Engineer: How does a small protein grip a site that combines the exposed backbone of a strand with helices bearing both greasy and charged side chains? The target is a nuclear transport factor 2 family protein from Lysobacter.

Target sequence: MKKQTEMLMNELLGFAEKMLGEHGEFHPFGGYLKPSGAVVHVGVQSNRESETAQQKIDVMVESFKQLAAQKKAIAFGVVADVKLPQADGGKGDAIKFLLEHQGGYCAEVFFRYEVDDGDVEITDTIAQQGEPLFFTTTH

The starting 80-residue minibinder: MSKEELEERAKKIKEEVKKEMEKRGSKKKFSVAYIDIDKGEVYDDVVSAEDLLQILTSNEGISPELLILMFRLIYFLLRQ

Analyst: All structures and binding outcomes here are computed, not measured. The binder's first strand pairs with target H41, G43 and Q45, while its third helix lies against the target helix carrying F15 and M19. Each candidate is compared with the baseline, the best design so far.

Engineer: Binder L73, in the third helix, packs against target F15 and H41. Would you expect L73R to help?

Analyst: No, it should badly hinder engagement. No reliable bound arrangement emerges, probably because a charge is hard to bury where leucine meets those rings.

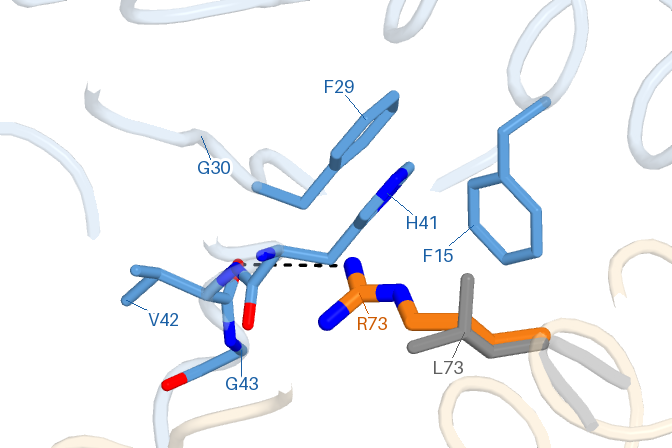
L73R near target F15 and H41, with the old side chain gray, the new one orange and target residues blue. These views use one predicted model apiece and draw its polar contacts as dashes; some don't hold up in repeat predictions, and the text doesn't count them.

Engineer: Take S31T, L73F and F76P together. Binder S31 pairs with target H41 and touches V40, L73 meets F15 and H41, and F76 covers G14, F15 and K18. Do they reduce binding?

Analyst: Yes, predicted binding falls sharply, leaving no trustworthy complex. Proline may disrupt the helix and phenylalanine may crowd it, but the effects can't be separated.

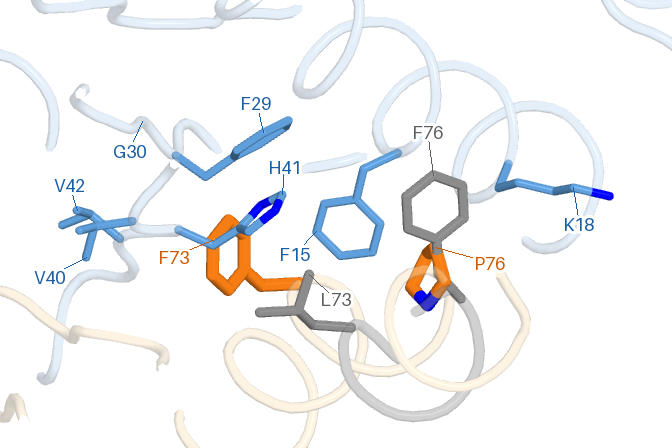
L73F and F76P laid onto the earlier design's pose, near target F15, K18 and H41.

Engineer: Binder E65, in the third helix, forms a salt bridge with target K56 but sits near the like-charged E51. Would the E65Y variant bind less well?

Analyst: No, it is predicted to bind better and becomes the baseline. Tyrosine rests on target H27 and hydrogen-bonds to its backbone, while binder R9 picks up target H23. The new contacts and relief from repulsion apparently outweigh the salt bridge.

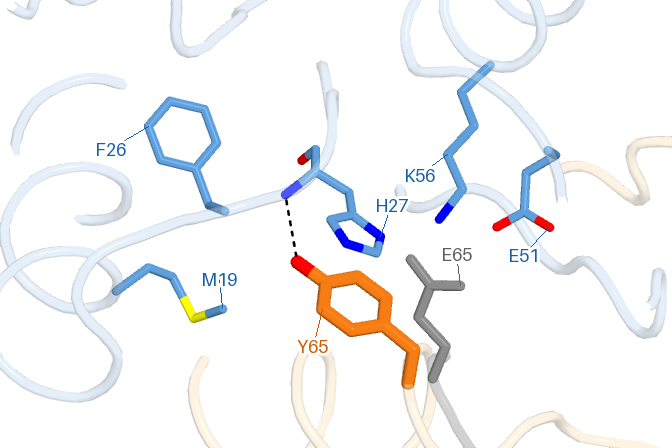
E65Y with target H27, E51 and K56.

Engineer: That R9, in the first helix, packs and hydrogen-bonds with target H23. Binder E16 and Y43 make no lasting contact. Would R9K, E16K and Y43F hurt?

Analyst: Yes, they're predicted to hurt considerably. K9 only grazes target E25, and the other two still make no contact. Losing H23 may contribute, though the starting design docks without that link, so the contacts don't explain the size of the drop.

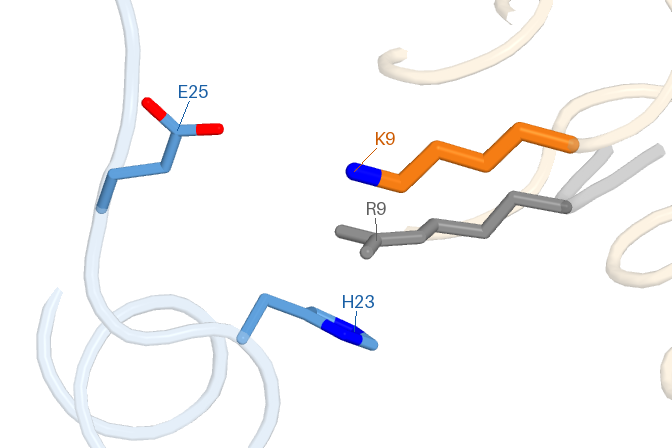
R9K with target H23 and E25.

Engineer: Binder A33 pairs through its backbone with target H41 and G43. Which direction does binding move with A33M?

Analyst: Downward, in the prediction. Methionine keeps the pairing and reaches target V42 and L67, but binder I37 loses Q45, E51 and Q55. The added bulk may shift the strand.

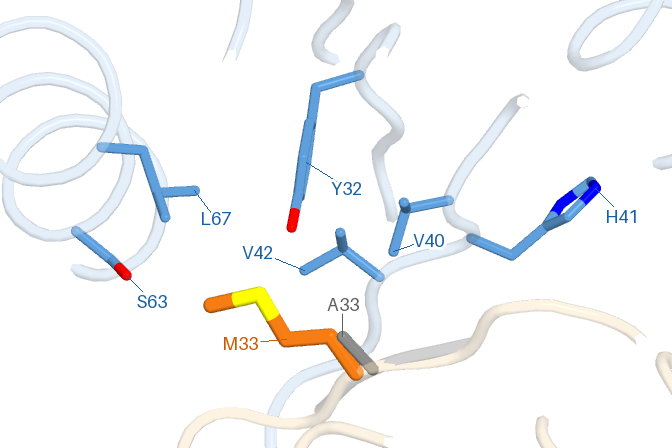
A33M with target H41, V42 and L67.

Engineer: Alongside A33, binder I35 packs on target V42, V59, M60 and S63, while F76 covers G14 and F15. Do A33R, I35L and F76K improve binding?

Analyst: No, expected binding is much worse. R33 hydrogen-bonds to target S63, L35 keeps the same partners, and K76 forms a salt bridge with E11. Yet binder S31 loses its pairing with target H41, again suggesting a displaced strand, with no single cause isolated.

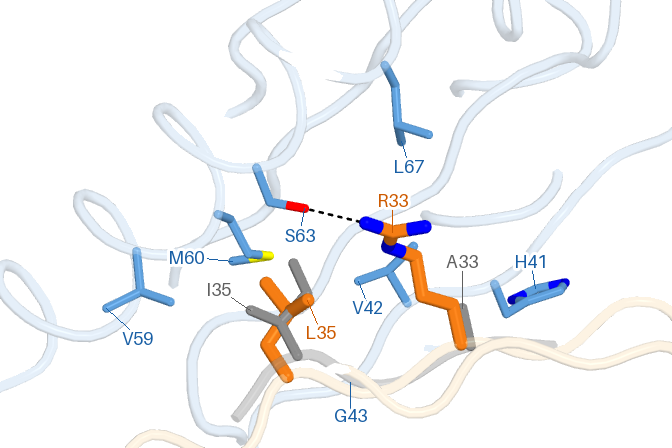
I35L and A33R with target V42, V59, M60 and S63.

Engineer: Would you expect R9S, I35W and G61L to help? Binder R9 holds target H23, I35 sits between the target's strand and helix, and the G61 backbone bonds to Q45 and N47.

Analyst: No, they should hinder engagement. S9 scarcely reaches H23, while L61 keeps its backbone bonds. W35 trades target M60 for F64 and L67, so it may be too large to sit as isoleucine does.

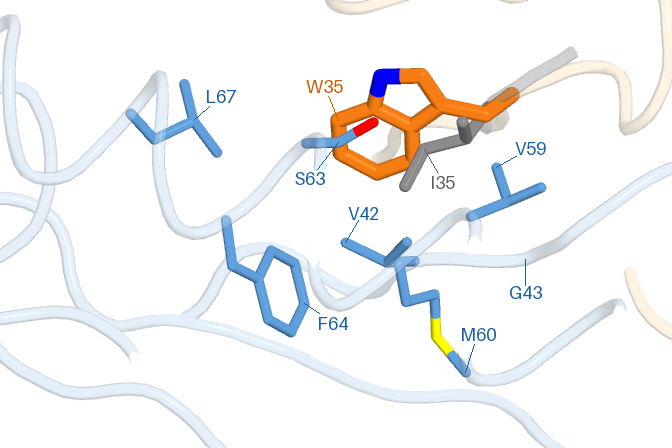
I35W with target V42, M60, F64 and L67.

Engineer: Binder L69, in the third helix, lies against target F15 and M19. Does L69G reduce binding?

Analyst: Yes, the predicted loss is large, with no dependable docking. Glycine likely leaves a hydrophobic gap and loosens the helix.

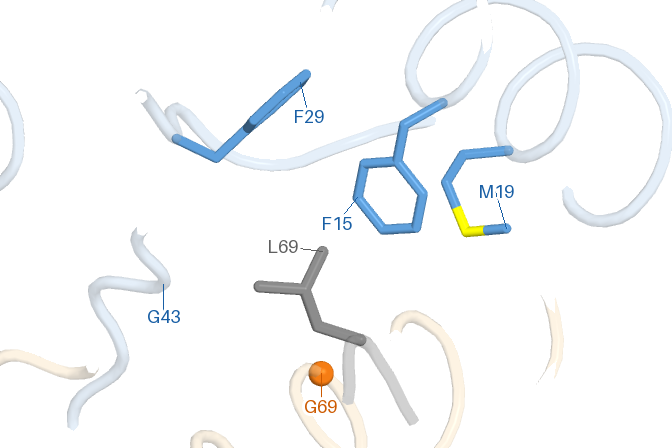
L69G with target F15 and M19.

Engineer: In the same helix, binder L66 touches target G43 and Q45. Would L66F bind less well?

Analyst: No, about as well, by prediction. The ring adds target V44, but binder Y34 loses Q45 and I35 loses V42. Gains and losses seem to cancel, and leucine stays.

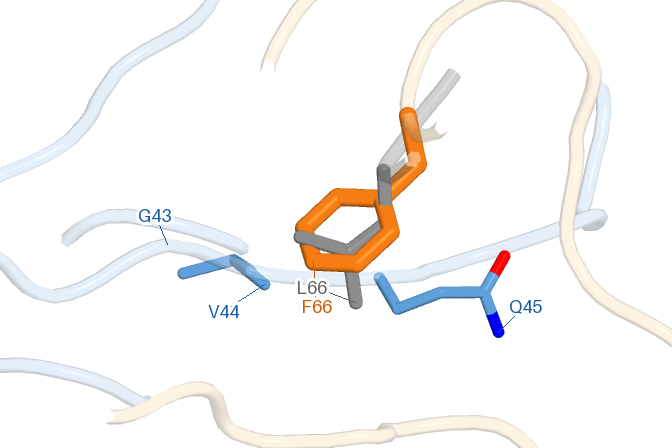
L66F with target G43, V44 and Q45.

Engineer: Binder I37, in the loop after the first strand, touches target V44, Q45, S46, R48, E51, Q55, K56 and V59. Would I37T hurt?

Analyst: Yes, it's predicted to hurt badly. Threonine hydrogen-bonds to the Q45 backbone but packs against only S46 and V59. A smaller, polar side chain probably cannot fill this pocket.

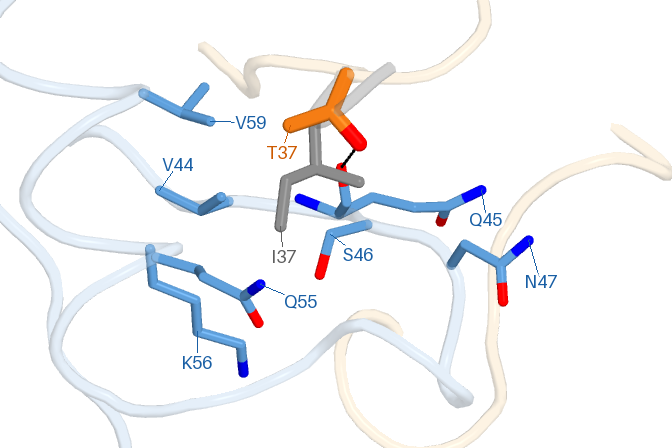
I37T with target Q45, S46 and V59.

Engineer: Now combine I37T with A49F and R72L. Binder A49, in the second helix, has no stable contact. R72, in the third, touches target F15 and M19, salt-bridges E22 and hydrogen-bonds to H23. Which way does binding move?

Analyst: Steeply downward in the model, with no convincing complex. I37T is damaging alone, so this says little about the other two.

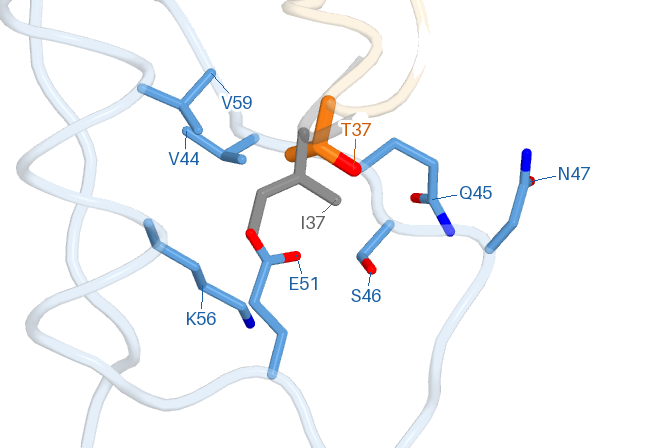
I37T with target V44, Q45, K56 and V59.

Engineer: Binder Y65 rests on target H27 and hydrogen-bonds to its backbone. Does Y65F make binding better?

Analyst: No, modelled binding is worse. The ring still meets H27, but the hydrogen bond disappears and binder I37 loses some contacts. The hydroxyl appears to help position the binder.

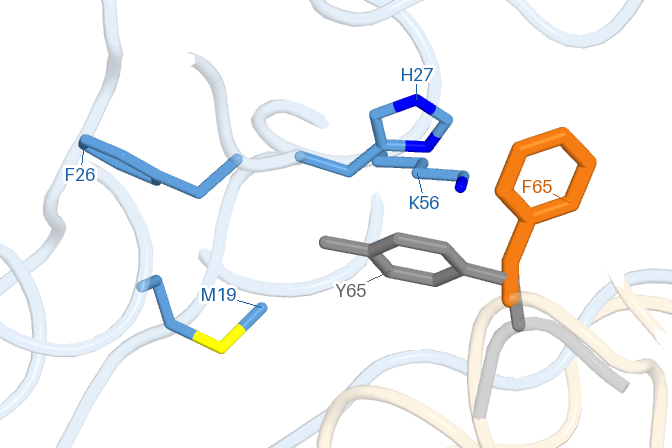
Y65F with target F26 and H27.

Engineer: Binder S63, in a loop, hydrogen-bonds to target Q45 through backbone and side chain. L69 meets F15 and M19, and L77 touches H41. Would you expect S63R, L69V and L77F to help?

Analyst: No, they should strongly hinder engagement. R63 keeps only the backbone hydrogen bond, V69 hardly reaches F15, and F77 leaves H41. Valine may be too short, though all three give something up.

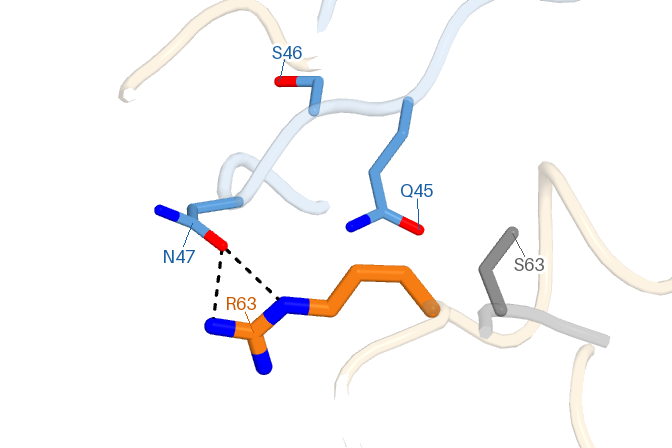
S63R with target Q45, S46 and N47.

Engineer: Do S31T, Y65E and F76K reduce binding? Binder S31 bonds to target K34 and H41, Y65 holds H27, and F76 covers G14 and F15.

Analyst: Yes, greatly, as computed. T31 loses the H41 pairing and E65 loses the hydrogen bond to H27. K76 again finds target E11, without rescuing the design. Undoing the favorable tyrosine is probably part of the cost.

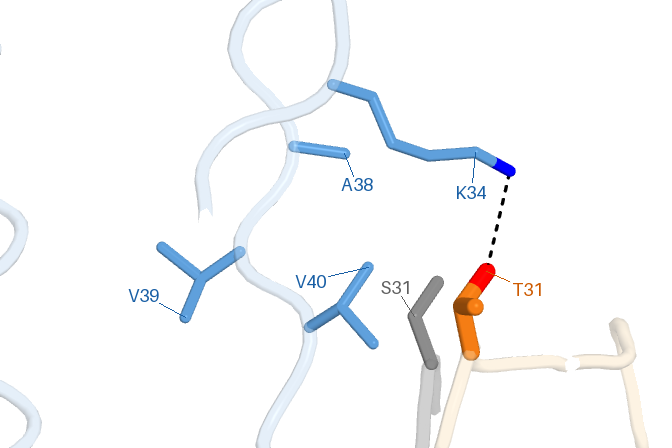
S31T with target K34 and V40.

Engineer: Binder I62, in a loop, only brushes target Q45. Would I62V bind less well?

Analyst: Yes, it is expected to. Valine merely grazes target Q45 and N47, and such faint contacts don't explain the loss.

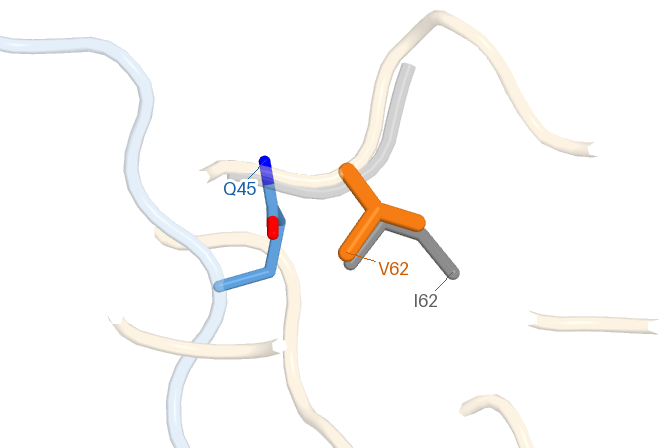
I62V with target Q45.

Engineer: Would V42L, L69F and L73Q hurt? Binder V42, in the second strand, skims target S63. L69 meets F15 and M19, and L73 meets F15 and H41.

Analyst: Yes, the predicted harm is large. L42 reaches target L67, F69 trades M19 for F29, V42 and G43, and Q73 keeps its neighbors. Binder S31 loses its pairing. Extra bulk at 69 and buried polarity at 73 are both plausible causes.

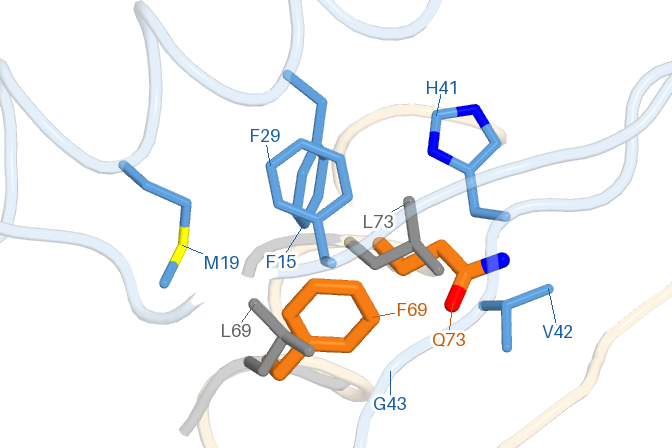
L69F and L73Q with target F15, M19, F29 and H41.

Engineer: Binder I62 brushes target Q45, R72 engages F15, M19, E22 and H23, and R79, late in the third helix, has no steady partner. Which direction does binding move with I62L, R72L and R79Q?

Analyst: Upward, by prediction, and all three enter the baseline. L62 packs against target Q45, L72 rests on M19 and E22, and Q79 hydrogen-bonds to K18. Closer packing and less positive charge near K18 may offset the lost salt bridge, but no one substitution can take the credit.

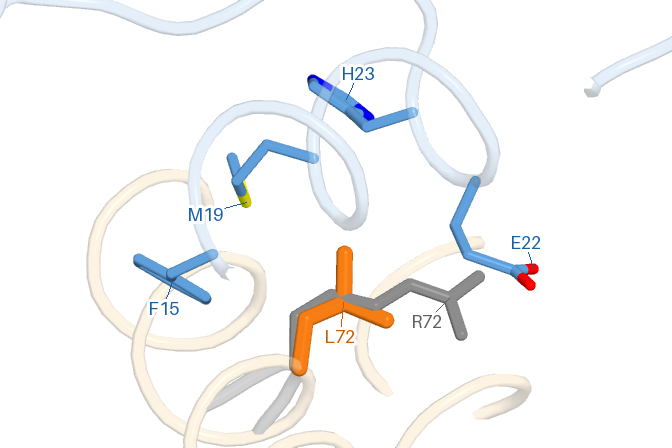
R72L with target F15, M19, E22 and H23.

Engineer: Binder R9 hydrogen-bonds to target H23, V32 skims V40 and H41 from the first strand, and L72 rests on M19 and E22. Do R9L, V32W and L72N improve binding?

Analyst: No, predicted binding is worse. L9 touches H23 without hydrogen bonds, and W32 adds nothing. N72 bonds to H23 and touches F15, K18 and M19, but binder S31 loses its pairing and Y65 leaves M19. Losing arginine's bonds and leucine's nonpolar surface may both matter.

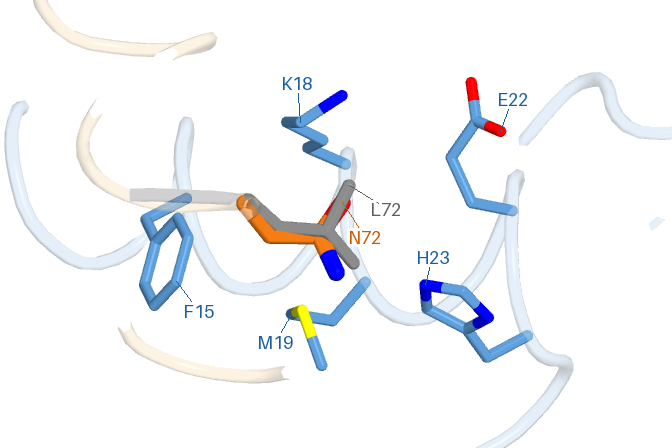
L72N with target K18, M19 and H23.

Engineer: Which design comes out best overall?

Analyst: The one carrying E65Y, I62L, R72L and R79Q, with a confidently modelled interface and far better predicted binding than the start.

Its sequence: MSKEELEERAKKIKEEVKKEMEKRGSKKKFSVAYIDIDKGEVYDDVVSAEDLLQILTSNEGLSPYLLILMFLLIYFLLQQ

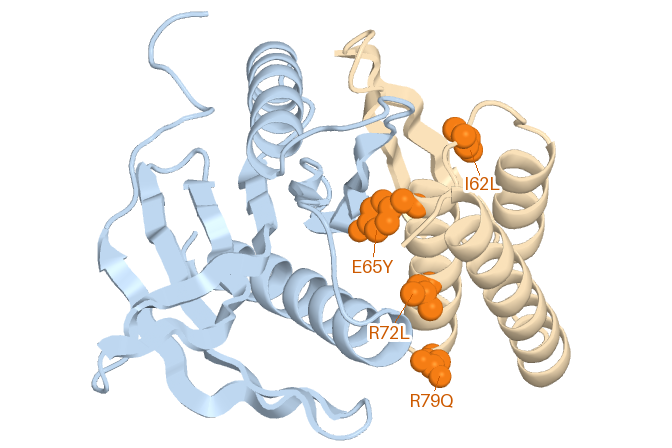
The whole final complex, with the target pale blue, the binder pale orange and side chains that differ from the start as orange spheres.

Engineer: So what does this target want from a binder?

Analyst: The predictions favor a strand paired with target H41, G43 and Q45, with small binder residues at 31 and 33 and isoleucines at 35 and 37 packing toward target V59. They also favor a hydrophobic helix face, binder L69, L73 and F76, over target F15. Binder position 65 prefers tyrosine, whose ring and hydroxyl both engage target H27. Around the rim, binder R9, L62, L72 and Q79 fit well, though they are only tested in combinations.

The predictions disfavor charge at 73, glycine at 69, and a smaller polar residue at 37 or added bulk at 33. A new contact is seldom worth having if it loosens the strand pairing or pulls binder I37 from its pocket.